# Reshaping a minibinder against Rad7

The target was the UV-damaged DNA-binding protein Rad7 from an unclassified Coemansia, possibly a single domain of it, and the binder was a 64-residue minibinder. All structures and outcomes described here are a model's predictions, plausible but never measured.

Target sequence: MAAFFARRNGFTRVDLGRCYMLTDNAVQELVRHSGATLRHLSLNSVDDSLTQNGLLALAGQMFEQCVGGKEPRLAEQTLGCVGLEVLDVSWVRSTTDNVLETVVSQCKRLASISVYGCGSVSAFAPVRPGLKYVGRECDTL

Starting design: MEEFEEDEIERRLRARNQDAVMEVLRRFLAEAASDDDDVEQELTIRPVGDGGIYVKYVRRRRRR

Here is the predicted structure of the unmutated complex.
């Protein structure tokens, strides 16, 4: 099962908040199923096993899980969540300015990203007209 | 004014580990597919106390 076309009838809103045990694969499967339809996604506190590679799935970058400690390889590239408008990654500490650059670039409809507790998200996070960050530490001092 | 018709399923399932939550997600991904462009689907999954899983699935049909 190498590649799947995004379904027109997938989920529009998904809330996986506090599902701290989910891994990158969960986000990858969600994006394969519903990437074309998602407008709102919460991964709030999905923070034990979710890495930057799982977040990159939102931009369509599907990294292969590698056994034995080898570096993951990009296995597939899709369009990602092109219609995503609202993203909550609060307390997902793997969220960085670099990851957000990729996600924001691909998810051109993003208007709101909640980043409470994301200490690696700074004033240098990507900017775009109509995009706001909620809960960014540099905004609240 | 347009209104949505909703079907809502709320379930509390026992979840013991990461695989159980992932299995629930996969089942809803497999079962909730629809070819109707006027249908919006929402999914909430929450771990709850004592290892259970709360699931809320809402399906809204747009009328135009």
């Amino acid at each position: 099962m190498a590649a799947f076309f995004a379904r027109r009838n997938g989920f529009t809103r998904v809330d996986l908040g506090r599902c701290y045990m989910l891994t990158d694969n969960a986000v990858q499967e969600l994006v394969r199923h519903s990437g074309a339809t998602l407008r709102h996604l919460s991964l709030n506190s999905v923070d034990d096993s979710l890495t930057q590679n799982g977040l990159l799935a939102l931009a369509g970058q599907m990294f292969e899980q590698c056994v034995g400690g080898k570096e993951p390889r990009l296995a597939e590239q899709t369009l990602g969540c092109v219609g995503l408008e609202v993203l909550d990654v609060s307390w997902v500490r793997s969220t960085t300015d670099n990851v957000l650059e990729t996600v924001v670039s691909q998810c051109k409809r993003l208007a709101s990203i909640s980043v409470y507790g994301c200490g690696s998200v700074s004033a240098f996070a990507p900017v775009r007209p109509g995009l706001k960050y909620v809960g960014r530490e540099c905004d609240t001092l | 004014m347009e209104e949505f018709e909703e079907d809502e399923i709320e379930r509390r399932l026992r979840a013991r580990n990461q695989d159980a939550v992932m299995e629930v997600l996969r089942r809803f991904l497999a079962e909730a597919a629809s070819d109707d462009d006027d249908v919006e689907q929402e999914l909430t999954i929450r771990p709850v106390g004592d290892g259970g899983i709360y699931v809320k699935y809402v399906r809204r049909r747009r009328r135009r």

The starting design met the target with a helix, a loop and a strand. Along the binder's helix, Gln18, Val21 and Met22 covered target Cys19, Met21, Leu22 and Ala26. Binder Arg26 formed a salt bridge with target Glu29, and binder Leu29 lay against target Phe11, Leu30 and His33. The following loop reached target Arg8 and Asn9. The binder's second strand then ran alongside the target, with Gln41, Leu43 and Ile45 making backbone hydrogen bonds to target Thr12, Arg13 and Asp15.

Each step changed binder residues in the template, meaning the best design so far, and was judged against it. The starting design was the first template.

Step 1. In silico, changing phenylalanine 28 to lysine, glutamine 41 to leucine, threonine 44 to asparagine and proline 47 to aspartate lowered affinity. Leu41 could not reproduce glutamine's side-chain hydrogen bond to the backbone of target Asn9, and Asp47 only grazed target Arg18 and Cys19, where proline had rested. Either loss may have mattered, and the template stayed.

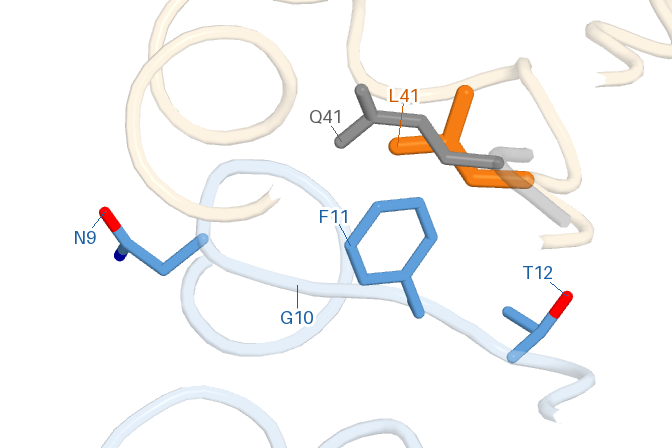
Glutamine 41 to leucine beside target Asn9, Phe11 and Thr12, with the old side chain gray, the new one orange and target residues blue. Here and below, any dashes link polar atoms that lie close in one sampled model; some don't hold up in repeat predictions, and the text doesn't count them.

Step 2. The leucine 29 to methionine change greatly boosted predicted affinity. This helix position kept its contacts with target Phe11 and His33 and traded target Leu30 for Glu29. Elsewhere, binder Arg14 gained contacts with target Met21 and Asp48. Methionine is hydrophobic like leucine but unbranched and more flexible, so it probably fitted better between the two target rings. This design became the template.

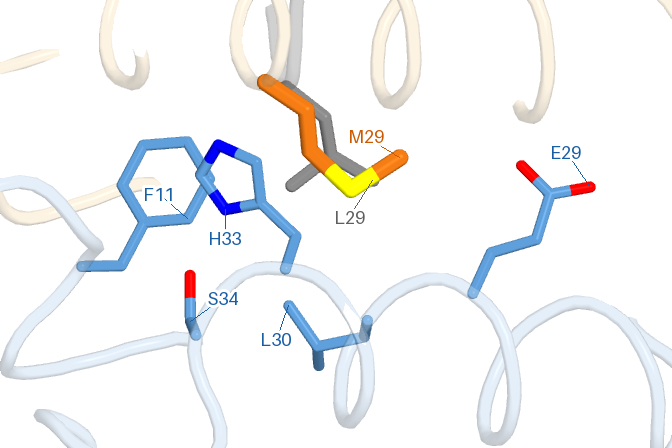
Leucine 29 to methionine among target Phe11, Glu29, Leu30 and His33.

Step 3. The binder with glutamine 18 to alanine, valine 21 to glutamine, phenylalanine 28 to alanine and arginine 62 to proline was predicted to underperform the template. Gln21 placed a polar amide against the largely hydrophobic target Cys19, Met21 and Leu22, while binder Met29 lost target Phe11. Both were plausible costs, and the changes were dropped.

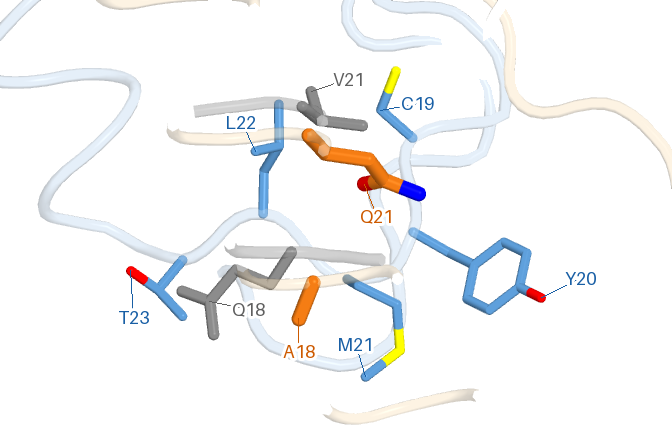
Valine 21 to glutamine and glutamine 18 to alanine near target Cys19, Met21 and Leu22.

Step 4. Against the template, methionine 29 to arginine, aspartate 35 to glutamate, aspartate 37 to proline and tyrosine 57 to valine gave far weaker modelled binding. Arg29 lost target Phe11 and Glu29 and only brushed His33, suggesting that a charged group suited this patch poorly. Neither new loop residue held a target contact, while Val57 still reached target Phe11. Nothing was kept.

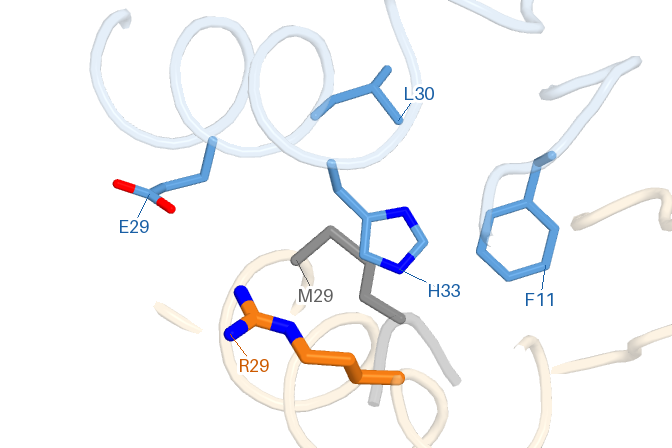
Methionine 29 to arginine with target Phe11, Glu29, Leu30 and His33.

Step 5. Aspartate 7 to glutamate was evaluated next, and the result was predicted to bind about as tightly as the template. This position in the first strand made no lasting contact with the target in either form, and its charge was preserved. The template was unchanged.

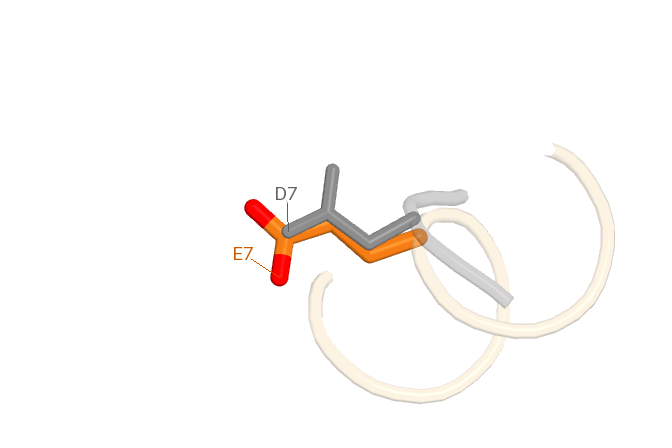
Aspartate 7 to glutamate, with no target residue near enough to draw.

Step 6. In silico, phenylalanine 28 to alanine left affinity about the same. Although next to Met29 in the binder's helix, this residue only skimmed target Phe11 before and after, so its ring seemed to add little in this template. The change was not adopted.

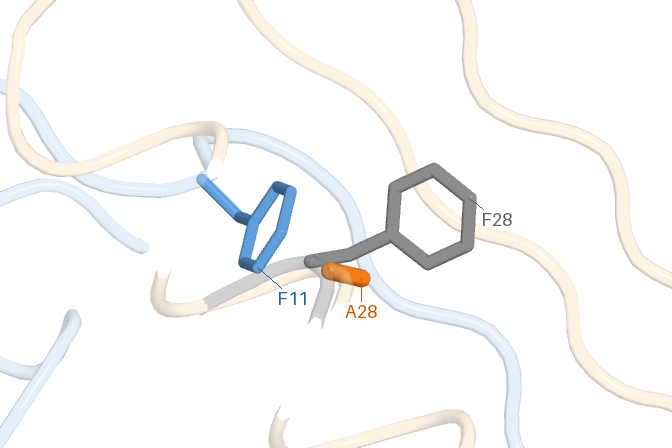
Phenylalanine 28 to alanine near target Phe11.

Step 7. The tyrosine 57 to phenylalanine change largely spared predicted affinity. Both rings reached from the binder's third strand to target Phe11, suggesting that this nonpolar contact had little need of the hydroxyl group. The template retained tyrosine.

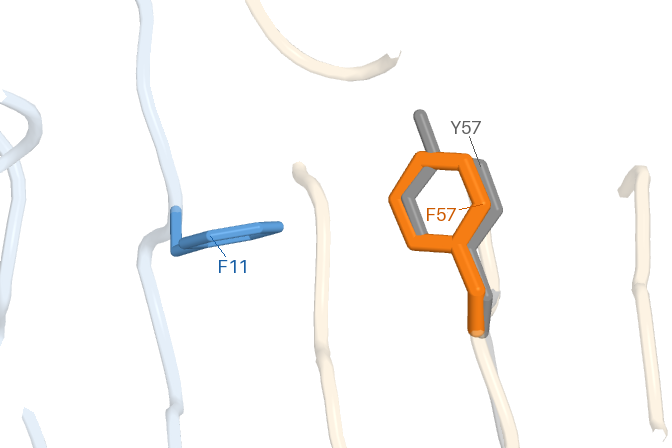
Tyrosine 57 to phenylalanine beside target Phe11.

Step 8. The binder with arginine 26 to histidine, leucine 43 to tyrosine, threonine 44 to valine and arginine 46 to asparagine fell far short of the template in predicted binding. It could not be placed reliably on the target, so its contacts were unknown. The arginines had formed salt bridges with target Glu29 and Asp15, and a bulky Tyr43 may have crowded target Phe11. The set was discarded.

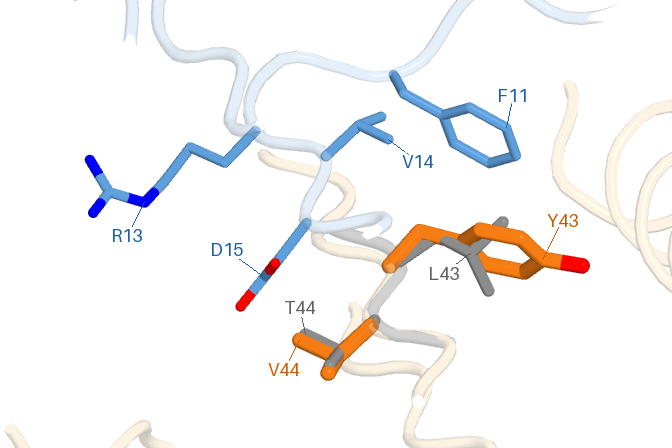
Leucine 43 to tyrosine and threonine 44 to valine near target Phe11, Arg13, Val14 and Asp15.

Step 9. Compared with the template, alanine 33 to glutamine, leucine 43 to isoleucine, isoleucine 45 to glutamine and proline 47 to tyrosine gave weaker computed binding. Ile43 preserved its backbone pairing, but target Asp15 lost both its backbone bond to binder position 45 and its salt bridge to binder Arg46. New hydrogen bonds to target Gly17, Arg18 and Tyr20 apparently did not compensate, and the template stood.

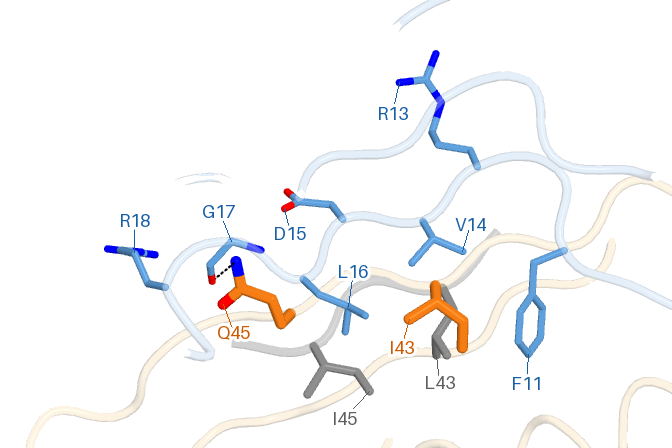
Leucine 43 to isoleucine and isoleucine 45 to glutamine along target Phe11 and Arg13 through Arg18.

Step 10. Leucine 43 to asparagine was tested alone, and the result was a far looser binder in the model, with no dependable placement on the target. Leucine had leaned on target Phe11 while its backbone paired with target Arg13 and Asp15. Asparagine is similar in shape but polar, so the strand probably needed hydrophobic packing here. Leucine stayed.

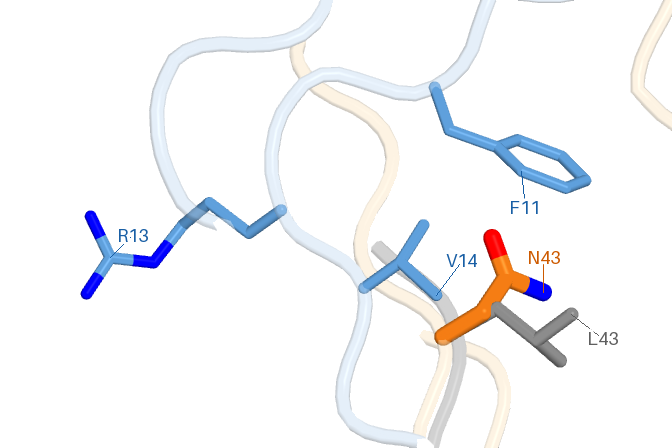
Leucine 43 to asparagine near target Phe11, Arg13 and Val14.

Step 11. In silico, arginine 14 to proline, methionine 29 to arginine, isoleucine 45 to leucine and arginine 62 to proline sharply lowered affinity. The binder shifted, and neither Arg29 nor the prolines held on to the target. Leu45 kept target Asp15 and Leu16. Charge at binder position 29 was again a suspect, though prolines, lacking a backbone hydrogen-bond donor, may also have disturbed their strands. None was retained.

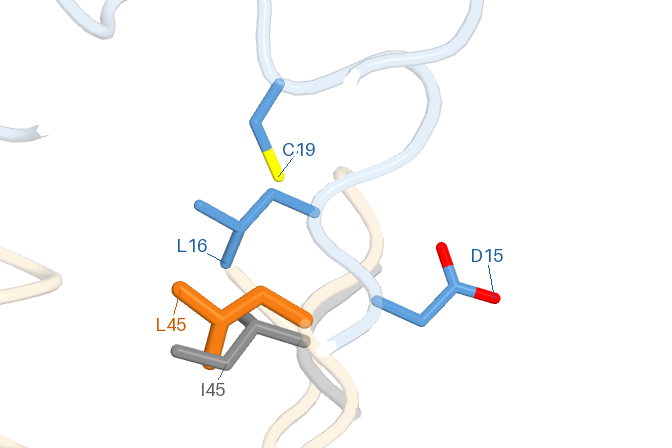
Isoleucine 45 to leucine beside target Asp15, Leu16 and Cys19.

Step 12. The glutamate 40 to methionine change had little effect on predicted affinity. Met40, in the second strand, still lay against target Thr12 but gave up the salt bridge to target Arg39, which therefore seemed dispensable. The template remained as it was.

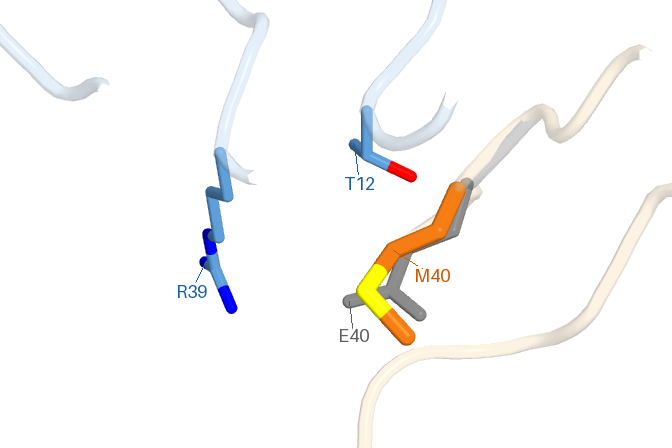
Glutamate 40 to methionine with target Thr12 and Arg39.

Step 13. The binder with aspartate 37 to leucine, glutamate 40 to leucine, isoleucine 45 to leucine and valine 48 to leucine was predicted to outbind the template. In the loop, Leu37 settled against target Arg7 and Asn9, whereas aspartate had made only glancing contacts. Leu45 kept target Asp15 and Leu16, Leu40 hardly reached target Thr12, and Leu48 stayed clear. Binder Met29 also gained target Leu30. Closer loop and helix packing may explain the gain, but no change was isolated. All four entered the new template.

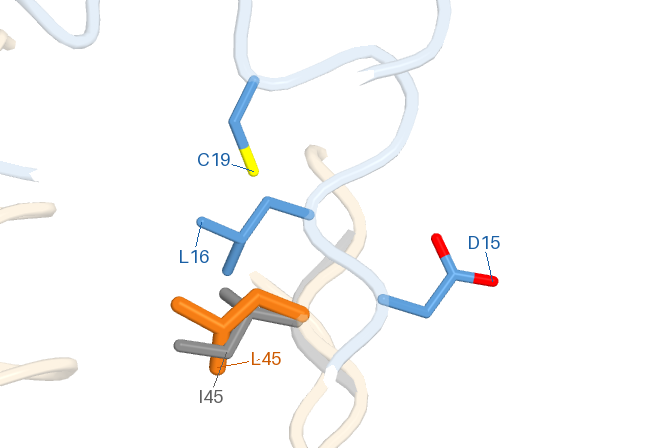
Isoleucine 45 to leucine with target Asp15, Leu16 and Cys19.

Step 14. Against this template, phenylalanine 28 to alanine gave weaker predicted binding, unlike in step 6. Contact with target Phe11 remained marginal, so the local packing did not explain the difference. Farther away, binder Gln18 lost target Thr23, and binder Gln41 lost a hydrogen bond to target Gly10, hinting at an indirect effect. Phenylalanine stayed.

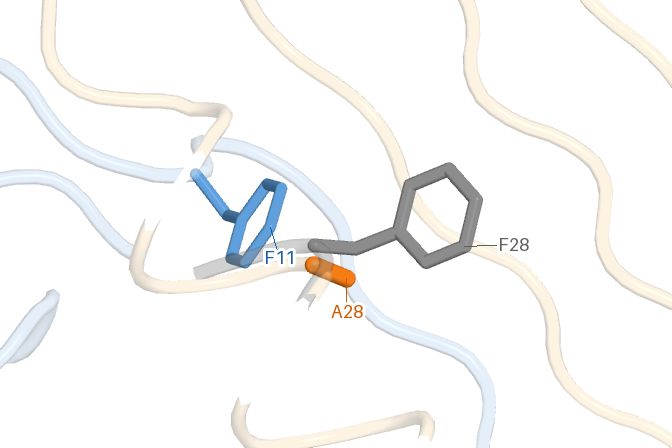
Phenylalanine 28 to alanine beside target Phe11.

Step 15. Asparagine 17 to isoleucine, methionine 29 to serine, arginine 46 to tryptophan and proline 47 to aspartate were evaluated together, and the result was expected to bind far more loosely. No reliable arrangement of the complex emerged. Serine was probably too small and polar to cover target Phe11, Leu30 and His33, and tryptophan could not replace the salt bridge to target Asp15. The template was kept.

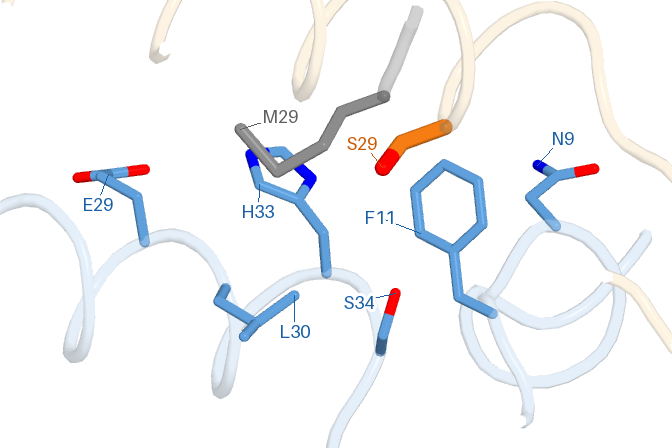
Methionine 29 to serine near target Phe11, Glu29, Leu30 and His33.

Step 16. In silico, glutamate 2 to proline, methionine 29 to leucine, serine 34 to alanine and tyrosine 57 to arginine greatly lowered affinity. Leu29 lost target Glu29 and the hydrogen bond to target His33, while binder loop positions 34, 37 and 39 lost contacts with target Asn9. Arg57 brought a charge against target Phe11, and Pro2 stayed off the target. Reversing step 2 probably contributed, though its share was unknown. The changes were dropped.

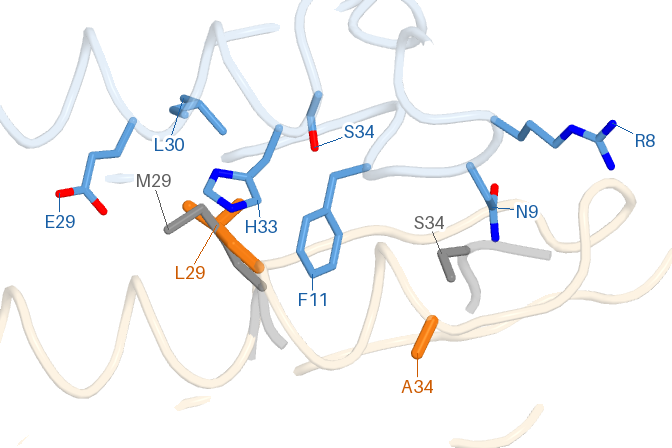
Methionine 29 to leucine and serine 34 to alanine near target Asn9, Phe11, Leu30 and His33.

The best design was that of step 13, predicted to bind far better than the start. It carried methionine at position 29 and new leucines at positions 37, 40, 45 and 48.

Final design: MEEFEEDEIERRLRARNQDAVMEVLRRFMAEAASDDLDVLQELTLRPLGDGGIYVKYVRRRRRR

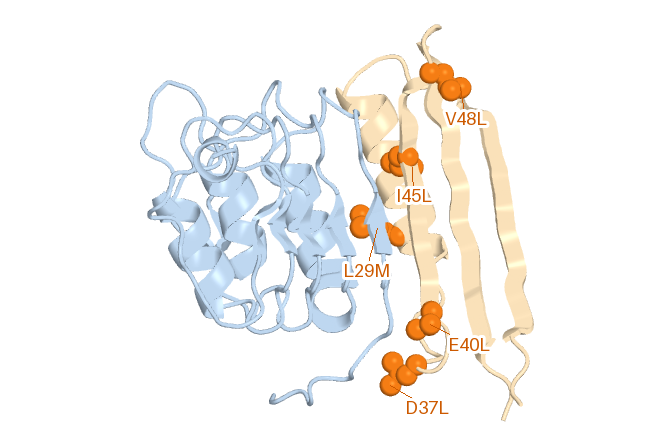
The final complex, with the target pale blue, the binder pale orange and side chains that differ from the start as orange spheres.

Overall, the predictions favored a binder that surrounded target Phe11 with hydrophobic side chains while pairing a strand with the target backbone from Thr12 to Asp15. Single changes gave the clearest evidence at two binder positions: flexible methionine far surpassed leucine at 29, and nonpolar leucine far surpassed asparagine at 43. Either tyrosine or phenylalanine served at 57, and position 40 did not need its charge. Binder Phe28 was dispensable in one template but useful in the next, so a neutral change deserves retesting whenever the template changes.

Less certainly, because the changes came in groups, the predictions favored a binder with leucine at 37, leucine or isoleucine at 45, glutamine at 41, proline at 47, and arginines at 26 and 46 facing target Glu29 and Asp15. They argued against charged or small polar residues at binder position 29, polar replacements at 21, 43 and 45, and changes that pulled the loop away from target Asn9.